The target was the SUKH-3 immunity protein of a toxin-antitoxin system.

Target sequence: MAVVPVEPRPLNDAERAVLEYLLQADFAGASALRGQVGRAEVVATWGAGSVSVDLRVRGLEQRPASQSALAPVGALVYGDRGEYVGELLLWTDGGTALSALEYAWVTDEMPTSLPSVDRFRRTVD

Starting binder sequence: RNYDNLTKEEYLALSLKENRVELLLRAIEKLKGIKADFDTVDPEDLVDAIEAAGKDVDKNALENMTPEEKREFLVDEYVPN

All structures and outcomes described here were computed predictions, and none was measured by experiment.

The first mutant carried E9Y, in helix 1 of the binder, where Glu9 only grazed the target's Ala65 and Ser66. Predicted affinity decreased sharply, and the starting design remained the parent sequence. The mutant could not be placed on the target with confidence, a result that the glutamate's faint contacts did not explain.

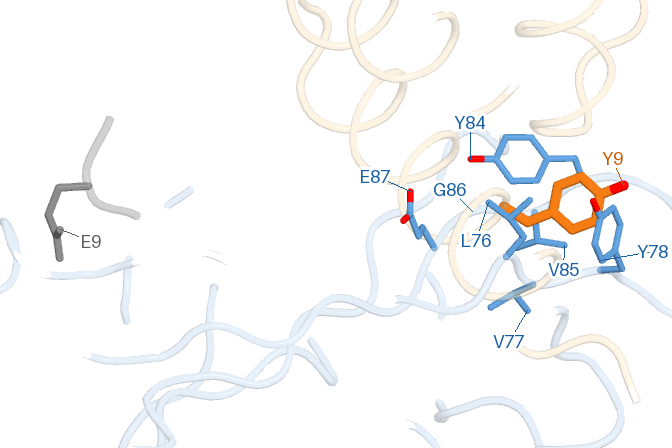
E9Y laid onto the parent's pose, with the old side chain in gray, the new one in orange and target residues, including Leu76, Tyr78, Tyr84 and Glu87, in blue. Only one of the repeated predictions is pictured each time, with dashes for its possible hydrogen bonds; only those that persist from model to model count as bonds in the text.

Y11K replaced a helix 1 tyrosine that lay against the target's Trp46, Trp91 and Glu102 and formed a hydrogen bond to that glutamate. The modelled interaction got weaker, and the substitution was dropped. Lys11 found no stable partner, and binder Leu16 lost its contact with target Trp105. A flexible, charged side chain was probably a poor replacement for the ring's nonpolar surface beside two tryptophans.

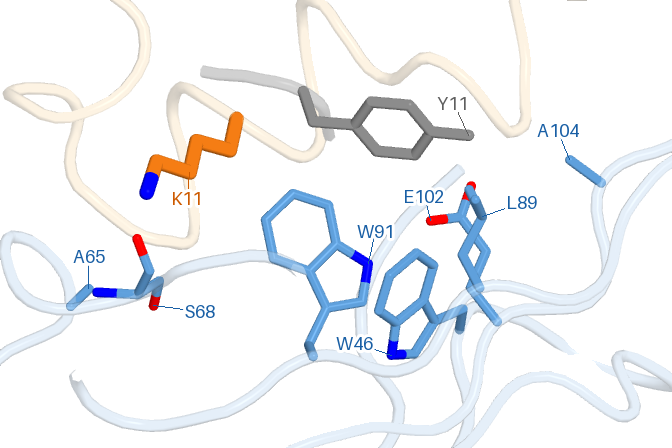
Y11K with target residues including Trp46, Trp91 and Glu102.

Y11V exchanged the same tyrosine, with its aromatic packing and hydrogen bond, for a small branched residue. This mutant scored far above the starting design and became the parent sequence. Val11 rested on target Trp91, binder Tyr3 took over the packing and hydrogen bonding with target Glu102, and binder Leu12 gained a contact with target Val3. Valine may have kept the site nonpolar while leaving room for other binder residues to settle against the target.

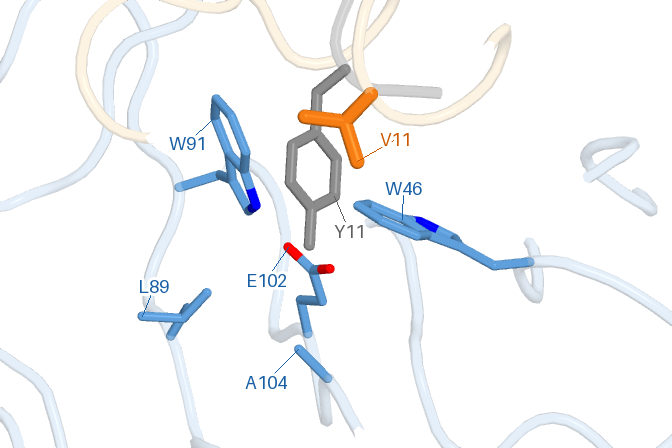
Y11V with the target's Trp46, Leu89, Trp91, Glu102 and Ala104.

In helix 2, L24Q put a polar amide in place of a leucine that touched the target's Val106. The modelled interaction became much weaker, so Leu24 was retained. No reliable binding arrangement emerged. Losing the fit between leucine and valine may have mattered in this sequence, although one substitution could not show that the position excluded all polar residues.

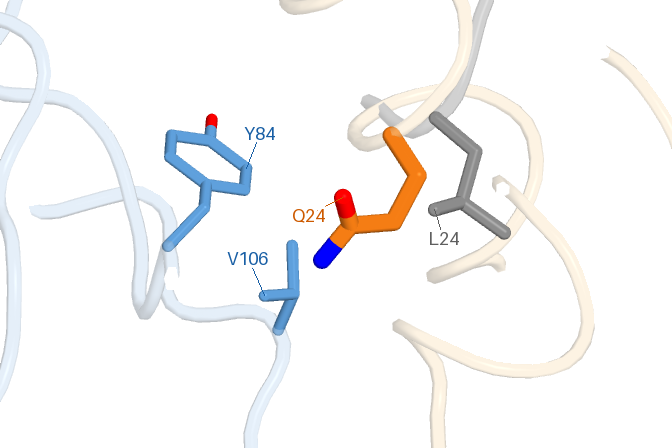
L24Q with the target's Tyr84 and Val106.

R1V+L12F altered the binder's N-terminal Arg1, which had no persistent target contact, and Leu12 in helix 1. That leucine nestled among the target's Met1, Val3 and Trp46 and shared a backbone hydrogen bond with Met1. The pair scored far below the parent sequence and was discarded. Its position on the target was uncertain. A rigid phenyl ring might have fitted the leucine's niche poorly, but neither substitution was tested alone.

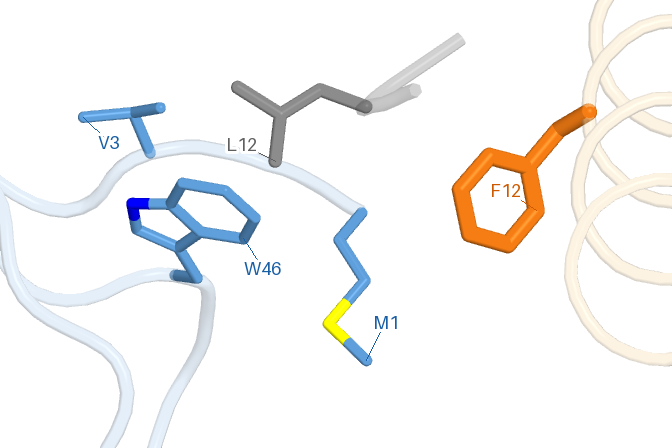
L12F laid onto the parent's pose, with the target's Met1, Val3 and Trp46.

L24F+P80D enlarged the helix 2 leucine facing target Val106 and replaced a loop proline that leaned on target Asp108. A large decrease in predicted affinity followed, and neither substitution was kept. Phe24 reached the target's Tyr84 as well as Val106, Asp80 held no lasting contact, and the binder shifted. Its Val11 and Ser15 now met target Trp46 and its Arg20 paired with target Asp108, but its Tyr3 lost hold of target Leu89 and Glu102. The new contacts apparently did not make up for the old. Either the ring's bulk or repulsion between the two aspartates could have contributed.

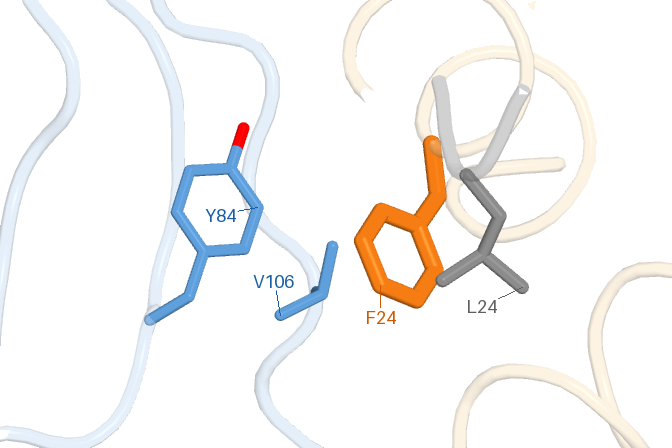
L24F with the target's Tyr84 and Val106.

T7S removed a methyl group from the loop residue just before helix 1, where Thr7 brushed the target's Ser66, Ser68 and Trp91. The mutant scored far below the parent sequence and was set aside. It had no dependable placement on the target. Such light contacts offered no explanation for so large an effect.

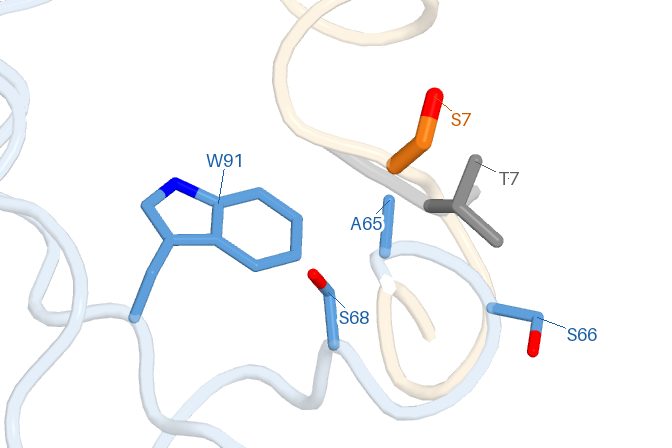
T7S with the target's Ala65, Ser66, Ser68 and Trp91.

K30Q neutralized a helix 2 lysine that lay against target Thr123 and formed a salt bridge with target Asp125. Predicted affinity decreased greatly, and Lys30 stayed. The mutant's bound arrangement was too uncertain to interpret. Loss of the positive charge or of the long side chain's packing might have been responsible, and glutamine changed both at once.

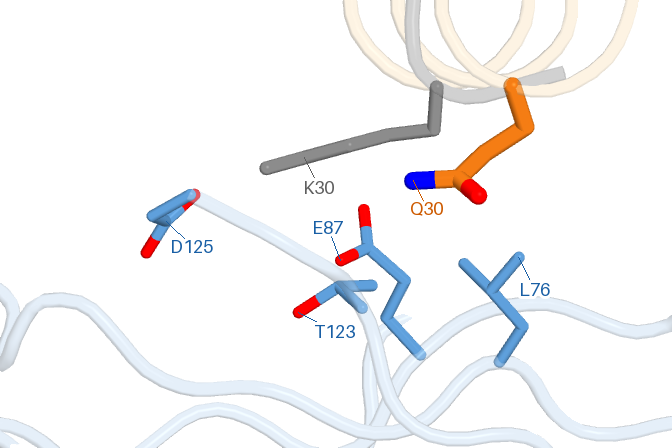
K30Q laid onto the parent's pose, with the target's Leu76, Glu87, Thr123 and Asp125.

One turn earlier in helix 2, A27L enlarged an alanine that sat against the target's Tyr84. The modelled interaction got far weaker, leaving the parent sequence unchanged. No well-defined complex was predicted. Leucine's branched shape may have been hard to accommodate between the tyrosine and the surrounding binder side chains.

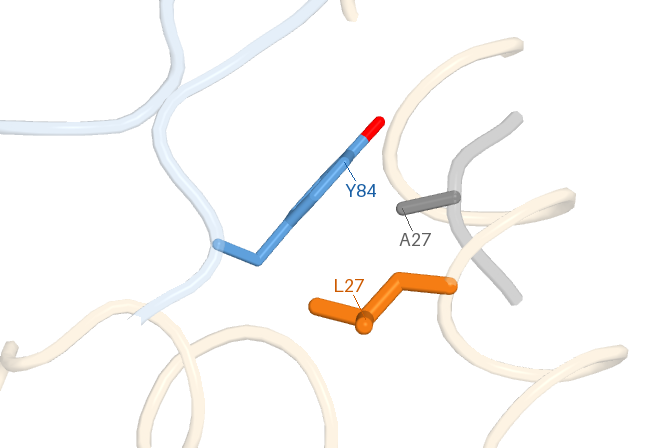
A27L with the target's Tyr84.

T66S trimmed a binder loop threonine that had no regular contact with the target. Predicted affinity was essentially unchanged, and the substitution was not carried forward. Ser66 likewise found no partner, consistent with a position outside the interface. Binder Arg20 gained a hydrogen bond to the backbone of target Val106, without evident benefit.

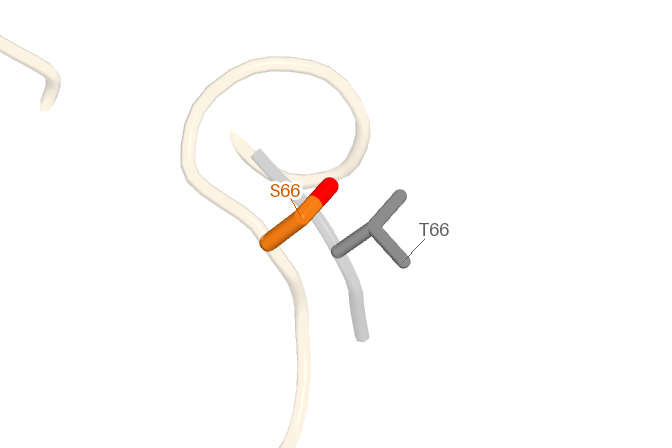
T66S, with no target residue near enough to be drawn.

N19K placed a longer, positively charged side chain in helix 2, where Asn19 had made no stable target contact. Predicted affinity increased, and this mutant became the parent sequence. Lys19 formed a salt bridge with target Glu102 and touched target Met1, so its reach and charge probably accounted for the gain. Binder Arg20 gained a hydrogen bond to the backbone of target Val106, and the backbone of binder Leu23 gained one to target Tyr84. Meanwhile Arg20 left target Trp105, and binder Lys30 lost its salt bridge with target Asp125, suggesting that this bridge was dispensable here.

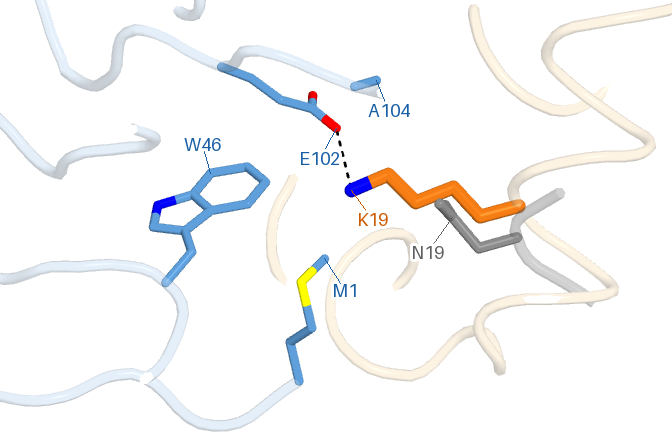
N19K with the target's Met1, Trp46, Glu102 and Ala104.

R20L+L24D changed two helix 2 residues that rested on target Val106. Arg20 also donated hydrogen bonds to the target backbone at Val106, Thr107 and Asp108. The mutant scored about level with the parent sequence and was not adopted. Leu20 lay against target Trp105, while Asp24 only skimmed Val106. Binder Leu23 lost its contacts with target Tyr84, Trp105 and Val106, but binder Leu14, Arg26 and Leu31 gained contacts with target Met1, Glu87 and Tyr84, respectively. These changes may have offset one another. In this setting, at least, position 24 did not have to be hydrophobic.

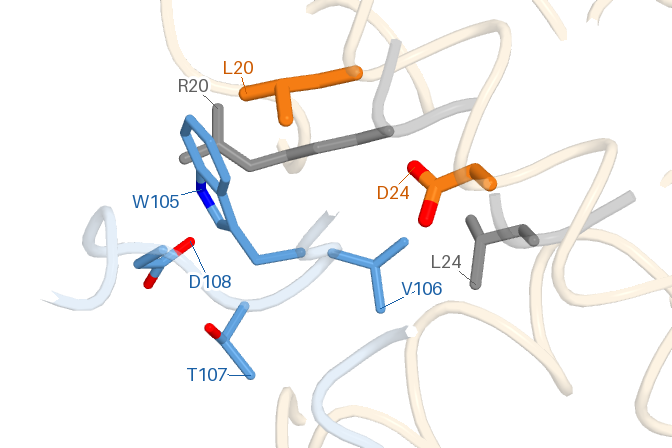
R20L+L24D with the target's Trp105, Val106, Thr107 and Asp108.

Further along helix 2, A27Q+L31V lengthened the alanine beside target Tyr84 and shortened a leucine that packed against target Leu76. The modelled interaction got stronger, and both substitutions entered the parent sequence. Gln27 kept the contact with Tyr84, Val31 only grazed the target's Leu76 and Tyr78, and binder Thr7 lost its packing against target Ser66. Position 27 could therefore hold more than a methyl group. Glutamine's flexibility may have suited it better than leucine's shape, or the smaller neighbor may have made room, but the two contributions could not be separated.

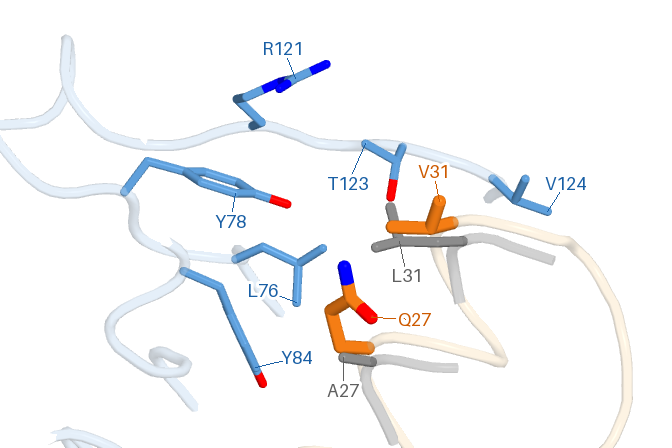
A27Q+L31V with target residues including Leu76, Tyr78 and Tyr84.

T7S was then made in this parent sequence, whose loop threonine lightly touched the target's Ser68 and Trp91. Predicted affinity hardly moved, and Thr7 was retained. Ser7 brushed the same two residues. The contrast with the earlier T7S mutant suggested that the effect depended on the rest of the binder, perhaps because the intervening substitutions had made its placement more secure.

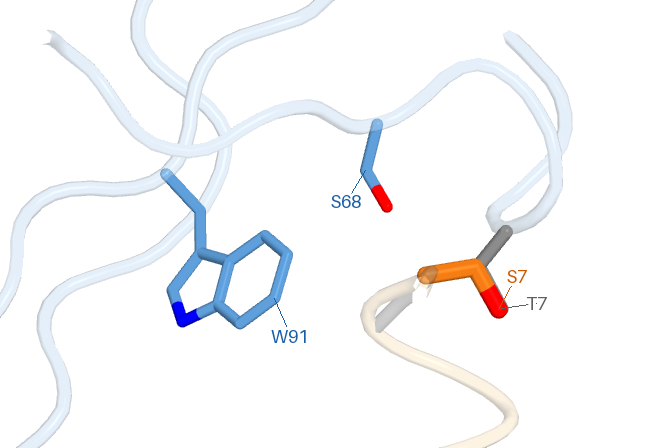
T7S with the target's Ser68 and Trp91.

In helix 3, A53S added a hydroxyl to an alanine at the fringe of the target's Glu83, Tyr84 and Val106. The modelled interaction was about as strong as before, and the parent sequence stood. Ser53 made the same glancing contacts, and its hydroxyl apparently found nothing useful to bond with.

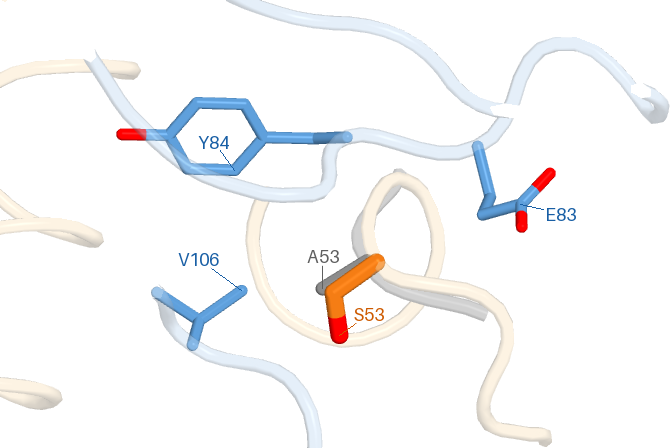
A53S with the target's Glu83, Tyr84 and Val106.

L16W introduced a large aromatic side chain in helix 2, where Leu16 met the target's Trp105. The mutant scored on a par with the parent sequence, which kept its leucine. Trp16 maintained that contact and also reached target Met1. The site seemed to have room for the indole ring but to gain little from its extra surface.

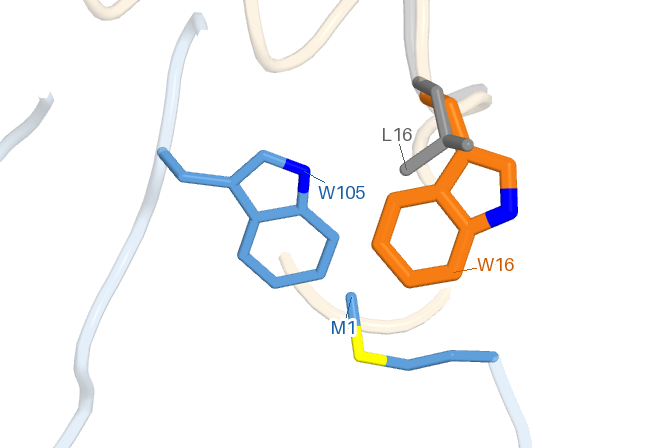
L16W with the target's Met1 and Trp105.

A52W replaced a helix 3 alanine whose backbone was hydrogen-bonded to the backbone of target Tyr84. There was no appreciable change in predicted affinity, and the substitution was left out. Trp52 preserved the bond, while binder Gln27 picked up a contact with target Leu76. The position was probably tolerant because its interaction ran through the main chain.

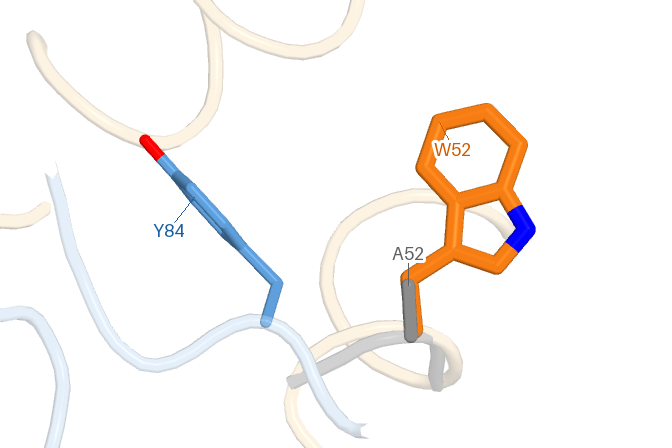
A52W with the target's Tyr84.

N81Q lengthened the binder's C-terminal asparagine, a loop residue with no persistent target contact. The modelled interaction stayed much the same, and Asn81 remained. Gln81 did not engage the target either, so the extra methylene presumably had little to influence.

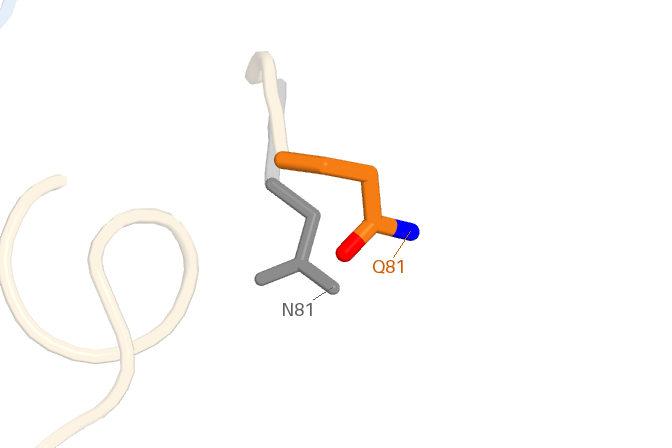
N81Q, with no target residue near enough to be drawn.

The best design overall carried Y11V+N19K+A27Q+L31V. It scored far above the starting design, and its interface was predicted with confidence.

Final binder sequence: RNYDNLTKEEVLALSLKEKRVELLLRQIEKVKGIKADFDTVDPEDLVDAIEAAGKDVDKNALENMTPEEKREFLVDEYVPN

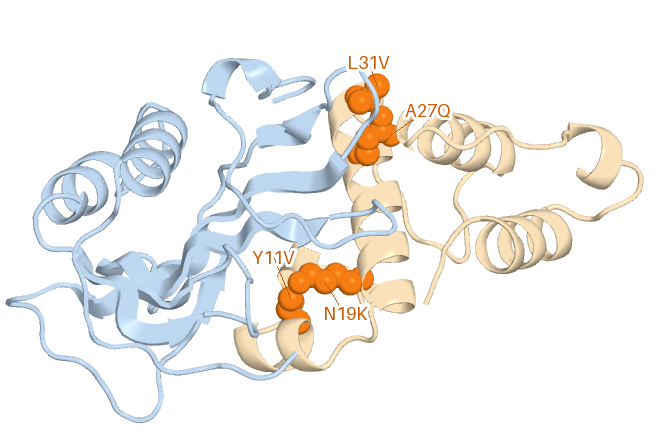
The whole final complex, with the target in pale blue, the binder in pale orange and side chains that differ from the start as orange spheres.

The predictions favored a binder that covered the target's exposed nonpolar residues with moderately sized aliphatic side chains. In helix 1, Val11 met target Trp91, and Leu12 fitted among target Met1, Val3 and Trp46. With valine at position 11, binder Tyr3 lay against target Leu70 and Leu89 and hydrogen-bonded to target Glu102. In helix 2, Leu16 and Leu23 covered the target stretch from Ala104 to Val106, Lys30 leaned on target Leu76, and Gln27, favored together with Val31, rested on target Tyr84.

The favored design also set positive charges opposite the target's acidic residues. Binder Lys8, Lys19, Arg26 and Lys55 paired with target Asp54, Glu102, Glu87 and Asp108, respectively, although only Lys19 among these was tested by substitution. Lys8 also packed against the target's Trp46 and Trp91, and binder Pro80 against Asp108. Hydrogen bonds to the target backbone came from the side chain of binder Arg20 and from the main chain at binder positions 12 and 52.

The predictions argued against lysine or a return to tyrosine at binder position 11. In the sequences tested, they also disfavored tyrosine at 9, glutamine at 24 or 30, leucine at 27, and the pairs R1V+L12F and L24F+P80D, while serine at 7 was costly in one setting and neutral in another. Tryptophan at 16 or 52 brought no computed advantage. Where a single substitution raised predicted affinity, it supplied either a compact nonpolar side chain beside the target's Trp91 or a positive charge within reach of its Glu102.